Q: The target is an isochorismatase-like domain-containing protein from Staphylococcaceae.

Target sequence: MLIAIDLQNDIFDENGTGYAESTKEVRDGIEARIRQAIDEGESVLYTRNLYPEFEQEKRSLESIRFDEEIFPQFRQLLEDHGDEYVKTFYGIPPEEARKIQKKYGDEVETNRTVEFVGAETNVCVLANIMVIQNIFPQADITLNKDLSASTDRALHDKTIDVLSNMNVFIIGKGGK

Starting nanobody, numbered sequentially along the chain: EVQLVESGGGLVQAGGSLRLSCVASGIDIGKHQMAWYRQPPGNERDWVATIYRDRTIQADSVKGRFTVSRDNAKNTLYLQMNSLEPEDTATYYCWDVVKDIWGQGTLVTVSS

Structure prediction before any mutation:
Amino acid sequence: MLIAIDLQNDIFDENGTGYAESTKEVRDGIEARIRQAIDEGESVLYTRNLYPEFEQEKRSLESIRFDEEIFPQFRQLLEDHGDEYVKTFYGIPPEEARKIQKKYGDEVETNRTVEFVGAETNVCVLANIMVIQNIFPQADITLNKDLSASTDRALHDKTIDVLSNMNVFIIGKGGK
Amino acid sequence: EVQLVESGGGLVQAGGSLRLSCVASGIDIGKHQMAWYRQPPGNERDWVATIYRDRTIQADSVKGRFTVSRDNAKNTLYLQMNSLEPEDTATYYCWDVVKDIWGQGTLVTVSS
Repeated sequence: MLIAIDLQNDIFDENGTGYAESTKEVRDGIEARIRQAIDEGESVLYTRNLYPEFEQEKRSLESIRFDEEIFPQFRQLLEDHGDEYVKTFYGIPPEEARKIQKKYGDEVETNRTVEFVGAETNVCVLANIMVIQNIFPQADITLNKDLSASTDRALHDKTIDVLSNMNVFIIGKGGK
Repeated sequence: EVQLVESGGGLVQAGGSLRLSCVASGIDIGKHQMAWYRQPPGNERDWVATIYRDRTIQADSVKGRFTVSRDNAKNTLYLQMNSLEPEDTATYYCWDVVKDIWGQGTLVTVSS
């Protein structure tokens, strides 16, 4: 199972409100990983973060909609092959988490590997690793650190350290 | 000071087996997430297998052929490599994920 976190214009597009330049380093690898999952028949889940109304006071609707859109590099792959879960805060809400648990529980019992990619490592990626651990305690949760991005490299590295002690397997090229 | 020392590399024919060892000092490998990586000649370092507590995961390319294990009493990490292929030719490294420390590596050459 592959879970892609917030692959949206907000952080991935240079005109996105939360743009992280480090996404340039990971986006091609993330696309390749999604294509591999599709080719192998691996389930692909993804989150889409919607901005709450109280953040709209300083922004046009056009800017908000742009940020919320899936980044073009991933859009068709995820729309055609992925299962979307919407959130308005860091973690997938309990109702959506129960839908995931119900739909994929038997799959995770058979193949325990659950891999995370996306952004941000220290924010939404971290938060949703905890959500998935709660609904799938048997899962072998994996984070590819080279397929996860952050606006803050130091917080990214610290989050990797924390997760490596929280039953999360760290993979990628290895090292910092 | 933390040190990781790999051994057990060598020349082997395709279809053969090797067992690599990584002896640790200055850490308790029973408490750390430990990994094997390999670097094929002229290529980037690739993940092979990871052990944390009593769970293991392997890269798809080695699944069913390679087994990671450890002996906590000897403070030693192992990689059992079976059904070796020429594509398995690489320098093999152990990595302490928690300390971000690498061994110096051991060369495995698989001849066709």

A: Every structure and outcome here is a computed prediction, not a measurement.

Q: Does Asp100Gln in the nanobody impair binding to the target?

A: Yes, binding is predicted to suffer. Asp100, in CDR3, rests against target Lys176, whereas glutamine gives up that contact and hydrogen-bonds to target Asp161. A negative charge may suit the neighboring lysine better, even without a salt bridge. The starting design remains the incumbent.

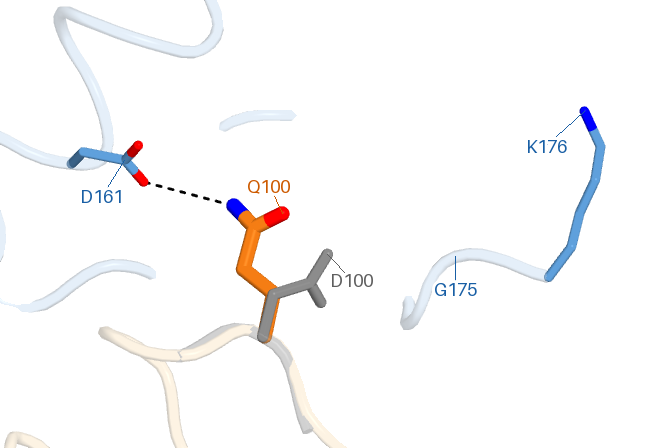
Asp100Gln near target Asp161, Gly175 and Lys176, with the old side chain gray, the new one orange and target residues blue. Dashes in these pictures mark polar contacts in a single prediction; the text counts only contacts that most of the models share.

Q: Could Arg55Tyr boost binding?

A: No, it is predicted to reduce binding sharply. Arg55, in CDR2, forms a salt bridge with target Asp140, hydrogen-bonds to the backbone of Gln138 and Ala139, and lies against Phe169. The variant cannot be placed reliably on the target, perhaps because tyrosine offers neither arginine's charge nor its several hydrogen-bond donors.

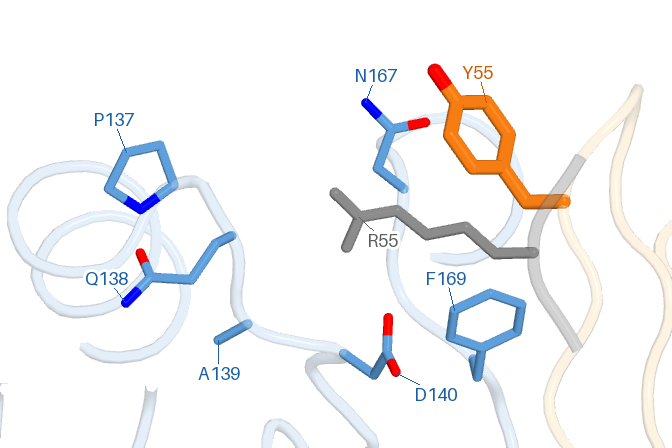
Arg55Tyr with target Gln138, Ala139, Asp140 and Phe169.

Q: What is your best estimate for Asp100Val: does it strengthen, weaken or preserve binding?

A: It weakens binding, by this computed estimate. Valine touches target Gly175 instead of Lys176, and the nanobody's Arg55 loses its hydrogen bond to target Gln138. Like glutamine, valine removes the charge beside the lysine, which may be their shared cost.

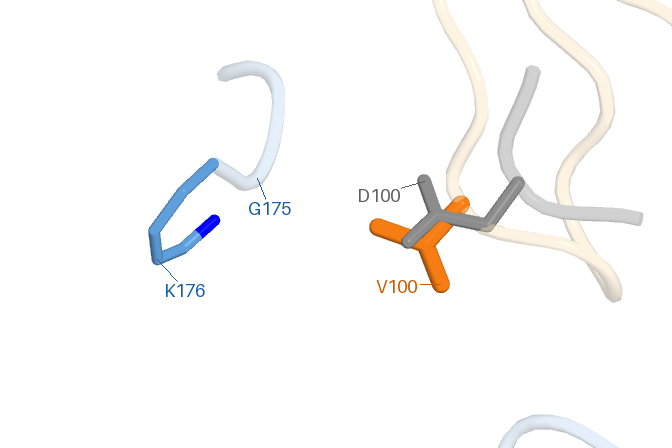
Asp100Val beside target Gly175 and Lys176.

Q: Is binding gained or reduced with Ile57Lys?

A: Reduced, in the prediction. Ile57, in CDR2, sits against target Asp140 and Phe169. Lysine keeps Phe169 and reaches Thr142 and Thr113, hydrogen-bonding to the latter, but leaves Asp140. The nanobody's Tyr52 also loses touch with Phe169, and Arg55 with the Gln138 backbone, so the longer side chain seems to unsettle its neighbors.

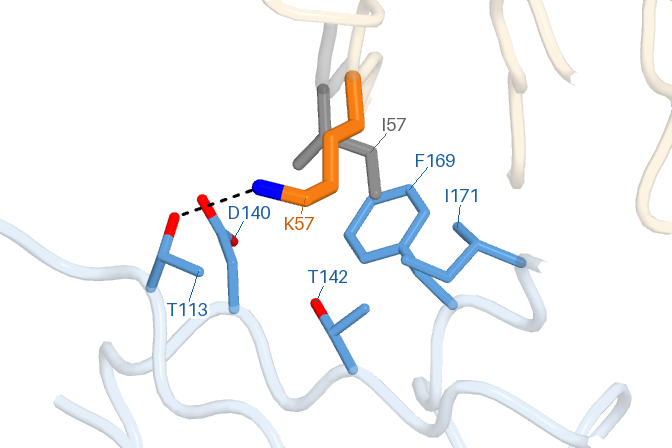
Ile57Lys among target Thr113, Asp140, Thr142 and Phe169.

Q: If we swap in Lys31Arg, does the nanobody hold on any differently?

A: Not really; the predicted hold is about the same. Lys31, in CDR1, only grazes target Asn165, and arginine makes no lasting contact. Exchanging one positive side chain for another probably matters little on this fringe. The incumbent keeps lysine.

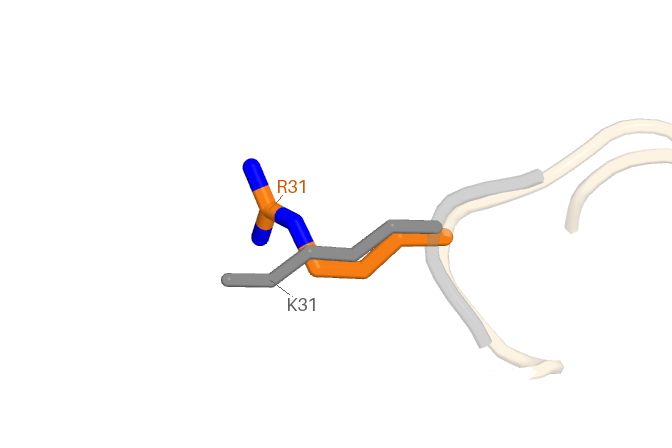
Lys31Arg, with no target residue close enough to be drawn.

Q: Does Arg55Gln improve binding?

A: No, predicted binding is worse. Glutamine still lies against target Phe169 and avoids arginine's like-charge encounter with Arg112, but the Asp140 salt bridge and the backbone hydrogen bonds disappear. Elsewhere, the nanobody's Trp95 gains contact with target Lys145 while Tyr52 loses Phe169. Arginine's polar contacts appear to outweigh the nearby repulsion.

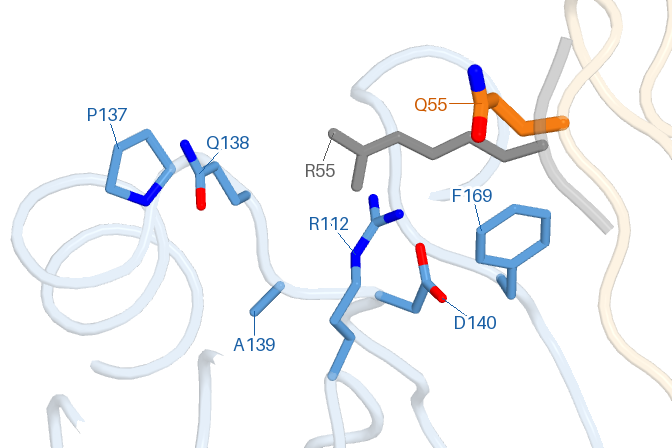
Arg55Gln with target Arg112, Gln138, Ala139, Asp140 and Phe169.

Q: Does Asp100Phe impair binding?

A: Yes, severely, according to the prediction. No dependable bound arrangement emerges, so there are no new contacts to interpret. Phenylalanine removes the charge next to target Lys176, as glutamine and valine do, and its bulky ring may be an additional burden.

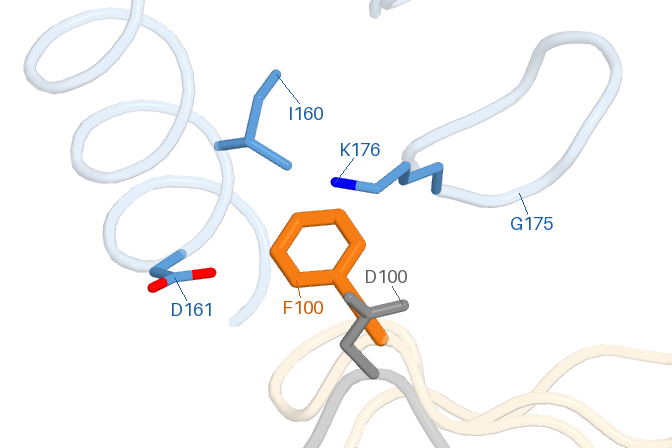
Asp100Phe near target Ile160, Asp161, Gly175 and Lys176.

Q: Could Ile57Gly boost binding?

A: No, it is expected to weaken binding a great deal, and the variant's position on the target is uncertain. Glycine removes the side chain that meets target Asp140 and Phe169. That could leave a gap, and the extra backbone flexibility could loosen CDR2.

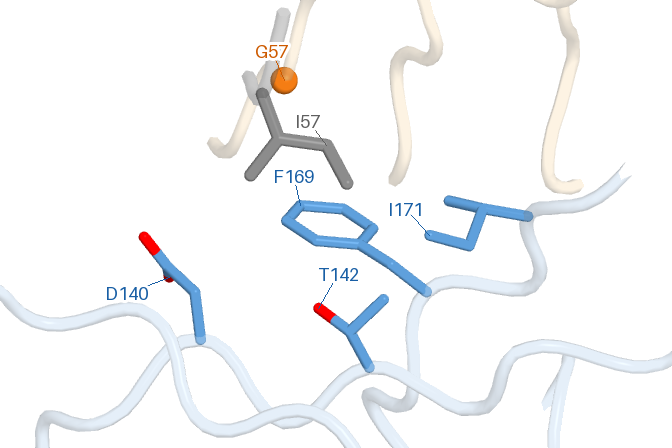
Ile57Gly with target Asp140, Thr142, Phe169 and Ile171.

Q: Would you expect Gln58Ser to strengthen, weaken or preserve binding?

A: Preserve it, by this estimate. Although position 58 belongs to CDR2, neither glutamine nor serine stays in contact with the target, so shortening the side chain appears to cost little. The substitution is not carried forward.

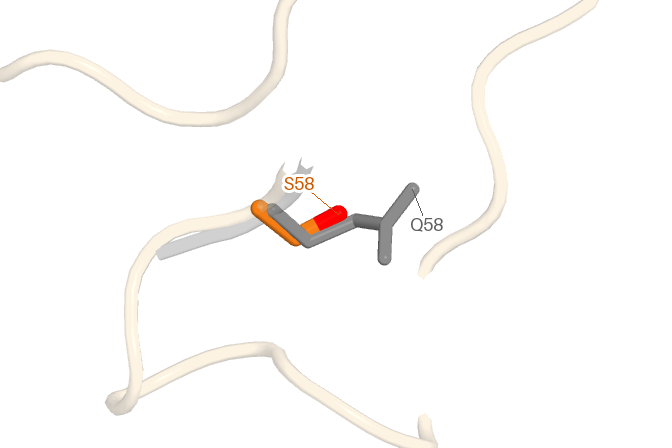
Gln58Ser, with no target residue near enough to appear.

Q: Is binding gained or reduced with Ile57Phe?

A: Reduced, as modelled. The ring retains target Asp140 and Phe169 and adds Thr113 and Thr142, while the nanobody's Trp95 picks up target Lys145. Yet, as with lysine here, Tyr52 loses Phe169 and Arg55 loses its bond to Gln138. Together, the variants suggest that position 57 needs a side chain of moderate size.

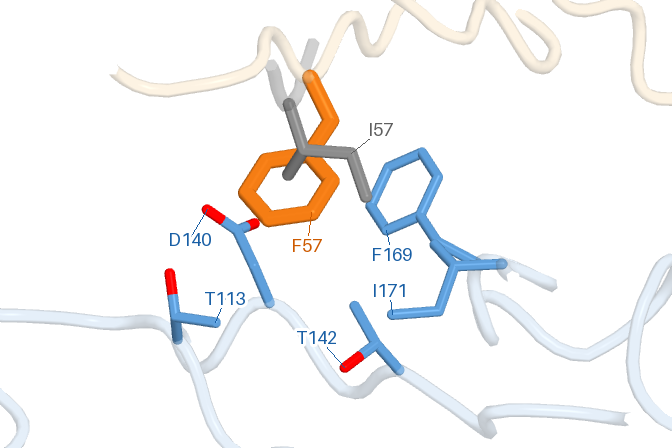
Ile57Phe among target Thr113, Asp140, Thr142 and Phe169.

Q: With Gln33Val, does the nanobody hold on any differently?

A: Yes, it is predicted to lose much of its hold, with no trustworthy placement on the target. Gln33, in CDR1, hydrogen-bonds to the backbone of target Ser164, Val168 and Ile170 and touches Phe169. Valine's short, nonpolar side chain cannot supply those bonds, which plausibly anchor the interface.

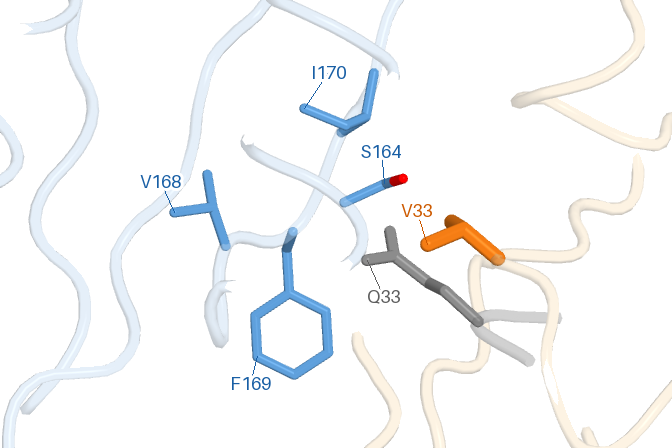
Gln33Val facing target Ser164, Val168, Phe169 and Ile170.

Q: Does Tyr52Ile improve binding?

A: Yes, predicted binding improves. Tyr52, in CDR2, hydrogen-bonds to the backbone of target Asn165 and lies against Asn165, Asn167 and Phe169. Isoleucine gives up Asn165, keeps the other two and adds Val168. A compact hydrophobic side chain may fit this stretch well enough to repay the lost hydrogen bond. This variant becomes the incumbent.

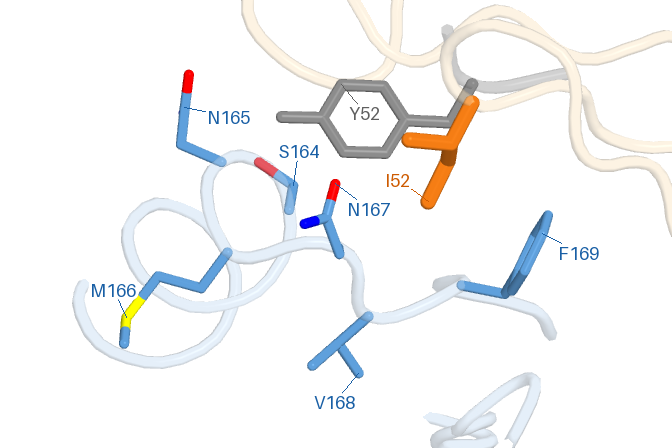
Tyr52Ile along target Asn165, Asn167, Val168 and Phe169.

Q: On that background, does Ile51Leu impair binding?

A: Yes, the prediction shows impaired binding. Ile51, in CDR2, just brushes target Phe169, and leucine has no steady contact. So small a difference hardly explains the result; isoleucine's shape may instead help support the loop.

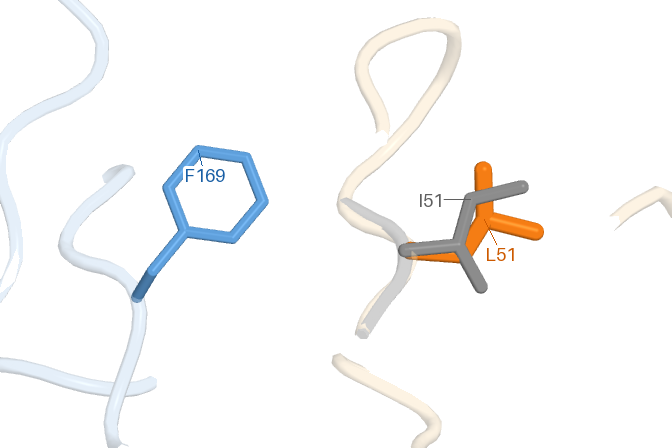
Ile51Leu near target Phe169.

Q: Could Ile51Phe boost binding?

A: No, predicted binding drops substantially. Phenylalanine also makes no sustained contact with the target, so the interface again offers little explanation. If this position supports CDR2, a large ring could disturb it more than leucine does.

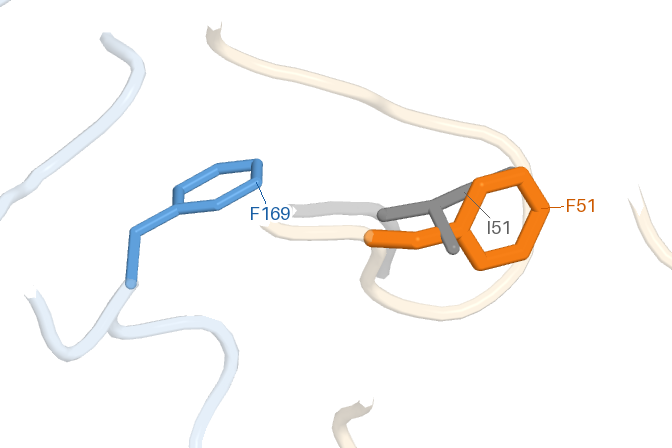
Ile51Phe near target Phe169.

Q: What is your estimate for Arg55Glu: stronger, weaker or unchanged binding?

A: Much weaker, by this computed estimate. Glutamate forms a salt bridge with target Arg112, but now faces a like charge at Asp140 and lacks arginine's hydrogen bond to the Ala139 backbone. The nanobody's Tyr37 also loses contact with target Gly174. Pairing with Asp140 and the adjacent backbone seems to matter more than satisfying Arg112.

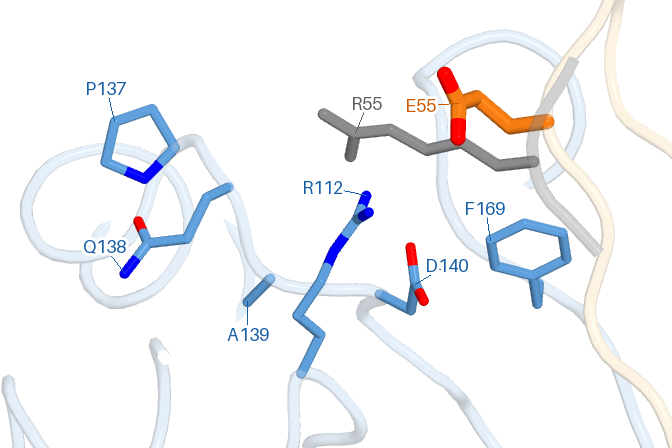
Arg55Glu with target Arg112, Ala139 and Asp140.

Q: Is binding gained or reduced with Gln33Thr?

A: Greatly reduced, in the prediction, and the variant finds no convincing bound position. Threonine can hydrogen-bond, but it is probably too short to bridge the backbone of target Ser164, Val168 and Ile170 as glutamine does. Taken with valine, this suggests that polarity without reach is insufficient.

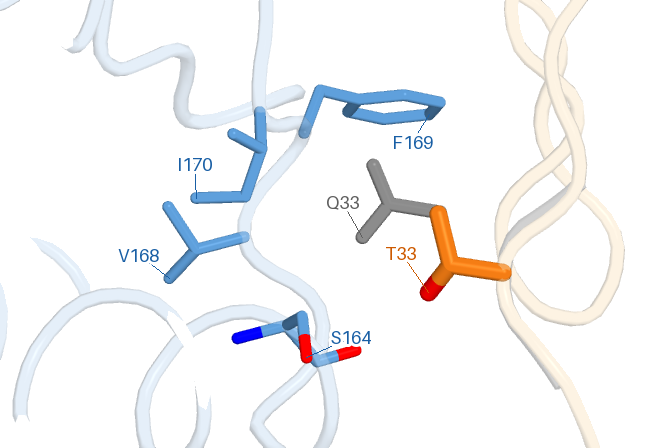
Gln33Thr laid onto the earlier design's pose, with target Ser164, Val168, Phe169 and Ile170.

Q: If we swap in Val98Gly, does the nanobody hold on any differently?

A: Not really; modelled binding stays about level. Val98, in CDR3, leans on target Asn165, while glycine only skims Asp161, Ser164 and Lys176. Valine's nonpolar contact apparently contributes little on this polar surface. The incumbent is unchanged.

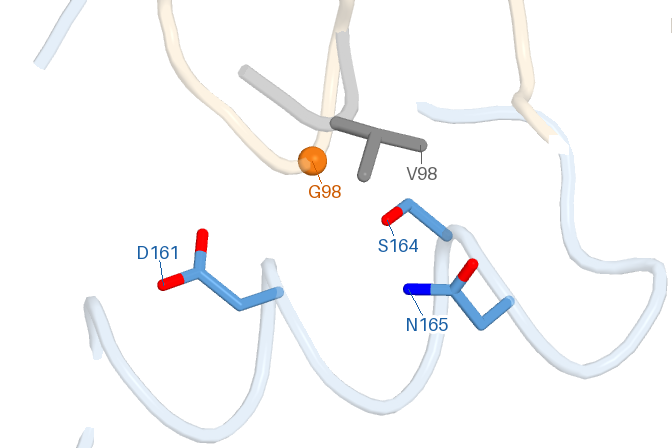
Val98Gly near target Asp161, Ser164 and Asn165.

Q: Does Val98Asn improve binding?

A: Yes, binding is predicted to improve. Where valine merely touches target Asn165, asparagine hydrogen-bonds to that residue and to both the side chain and backbone of Ser164. The nanobody's framework Glu44 loses its salt bridge with target Lys173, but the new bonds appear to more than compensate. This variant becomes the incumbent.

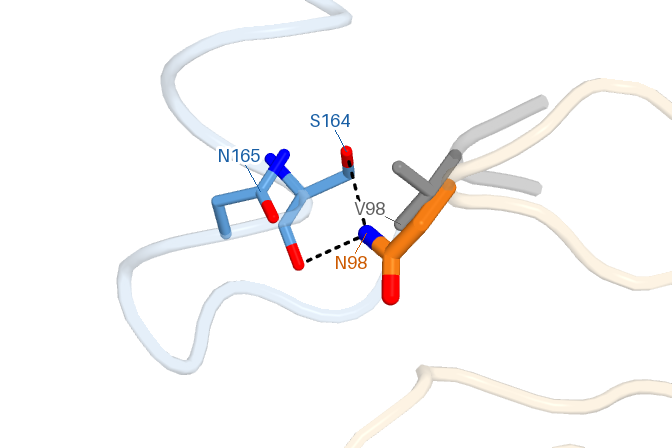
Val98Asn beside target Ser164 and Asn165.

Q: Which design is best overall?

A: The one carrying Tyr52Ile+Val98Asn. It is predicted to bind far better than the starting nanobody, and its interface is modelled with confidence.

Final sequence: EVQLVESGGGLVQAGGSLRLSCVASGIDIGKHQMAWYRQPPGNERDWVATIIRDRTIQADSVKGRFTVSRDNAKNTLYLQMNSLEPEDTATYYCWDVNKDIWGQGTLVTVSS

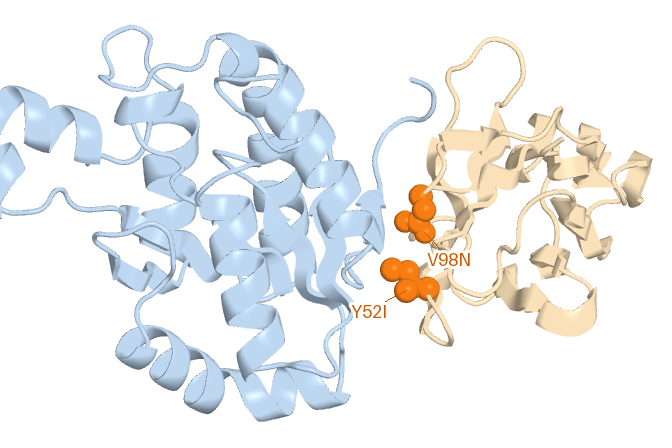
The whole final complex, with the target pale blue, the nanobody pale orange and the side chains that differ from the start as orange spheres.

Q: What does this target want from a binder?

A: The predictions favor hydrogen bonds to the target's backbone between Ser164 and Ile170, combined with compact packing around its Phe169. Nanobody position 33 needs an amide with glutamine's reach, and asparagine at 98 suits the helical target residues Ser164 and Asn165. Isoleucines at 52 and 57 join Thr50 against Phe169. Arginine at 55 pairs with target Asp140 despite the nearby Arg112, and aspartate is preferred at 100, beside target Lys176. Isoleucine is also favored at 51, possibly to support the loop.

Other modelled contacts are untested by substitution. The nanobody's Arg53 hydrogen-bonds to target Asn167, and Val97 meets Ile170. From the framework, Trp47, Tyr37, Arg45 and Trp102 engage the target from Ile171 to Gly175, and Asp60 bonds to target Gln36.

The predictions argue against short, branched side chains at nanobody position 33, removing the charge at 55 or 100, reversing it at 55, leucine or phenylalanine at 51, and either stripping or enlarging the side chain at 57. Positions 31 and 58 tolerate the substitutions tried, and an added contact is a poor bargain when it displaces those of its neighbors.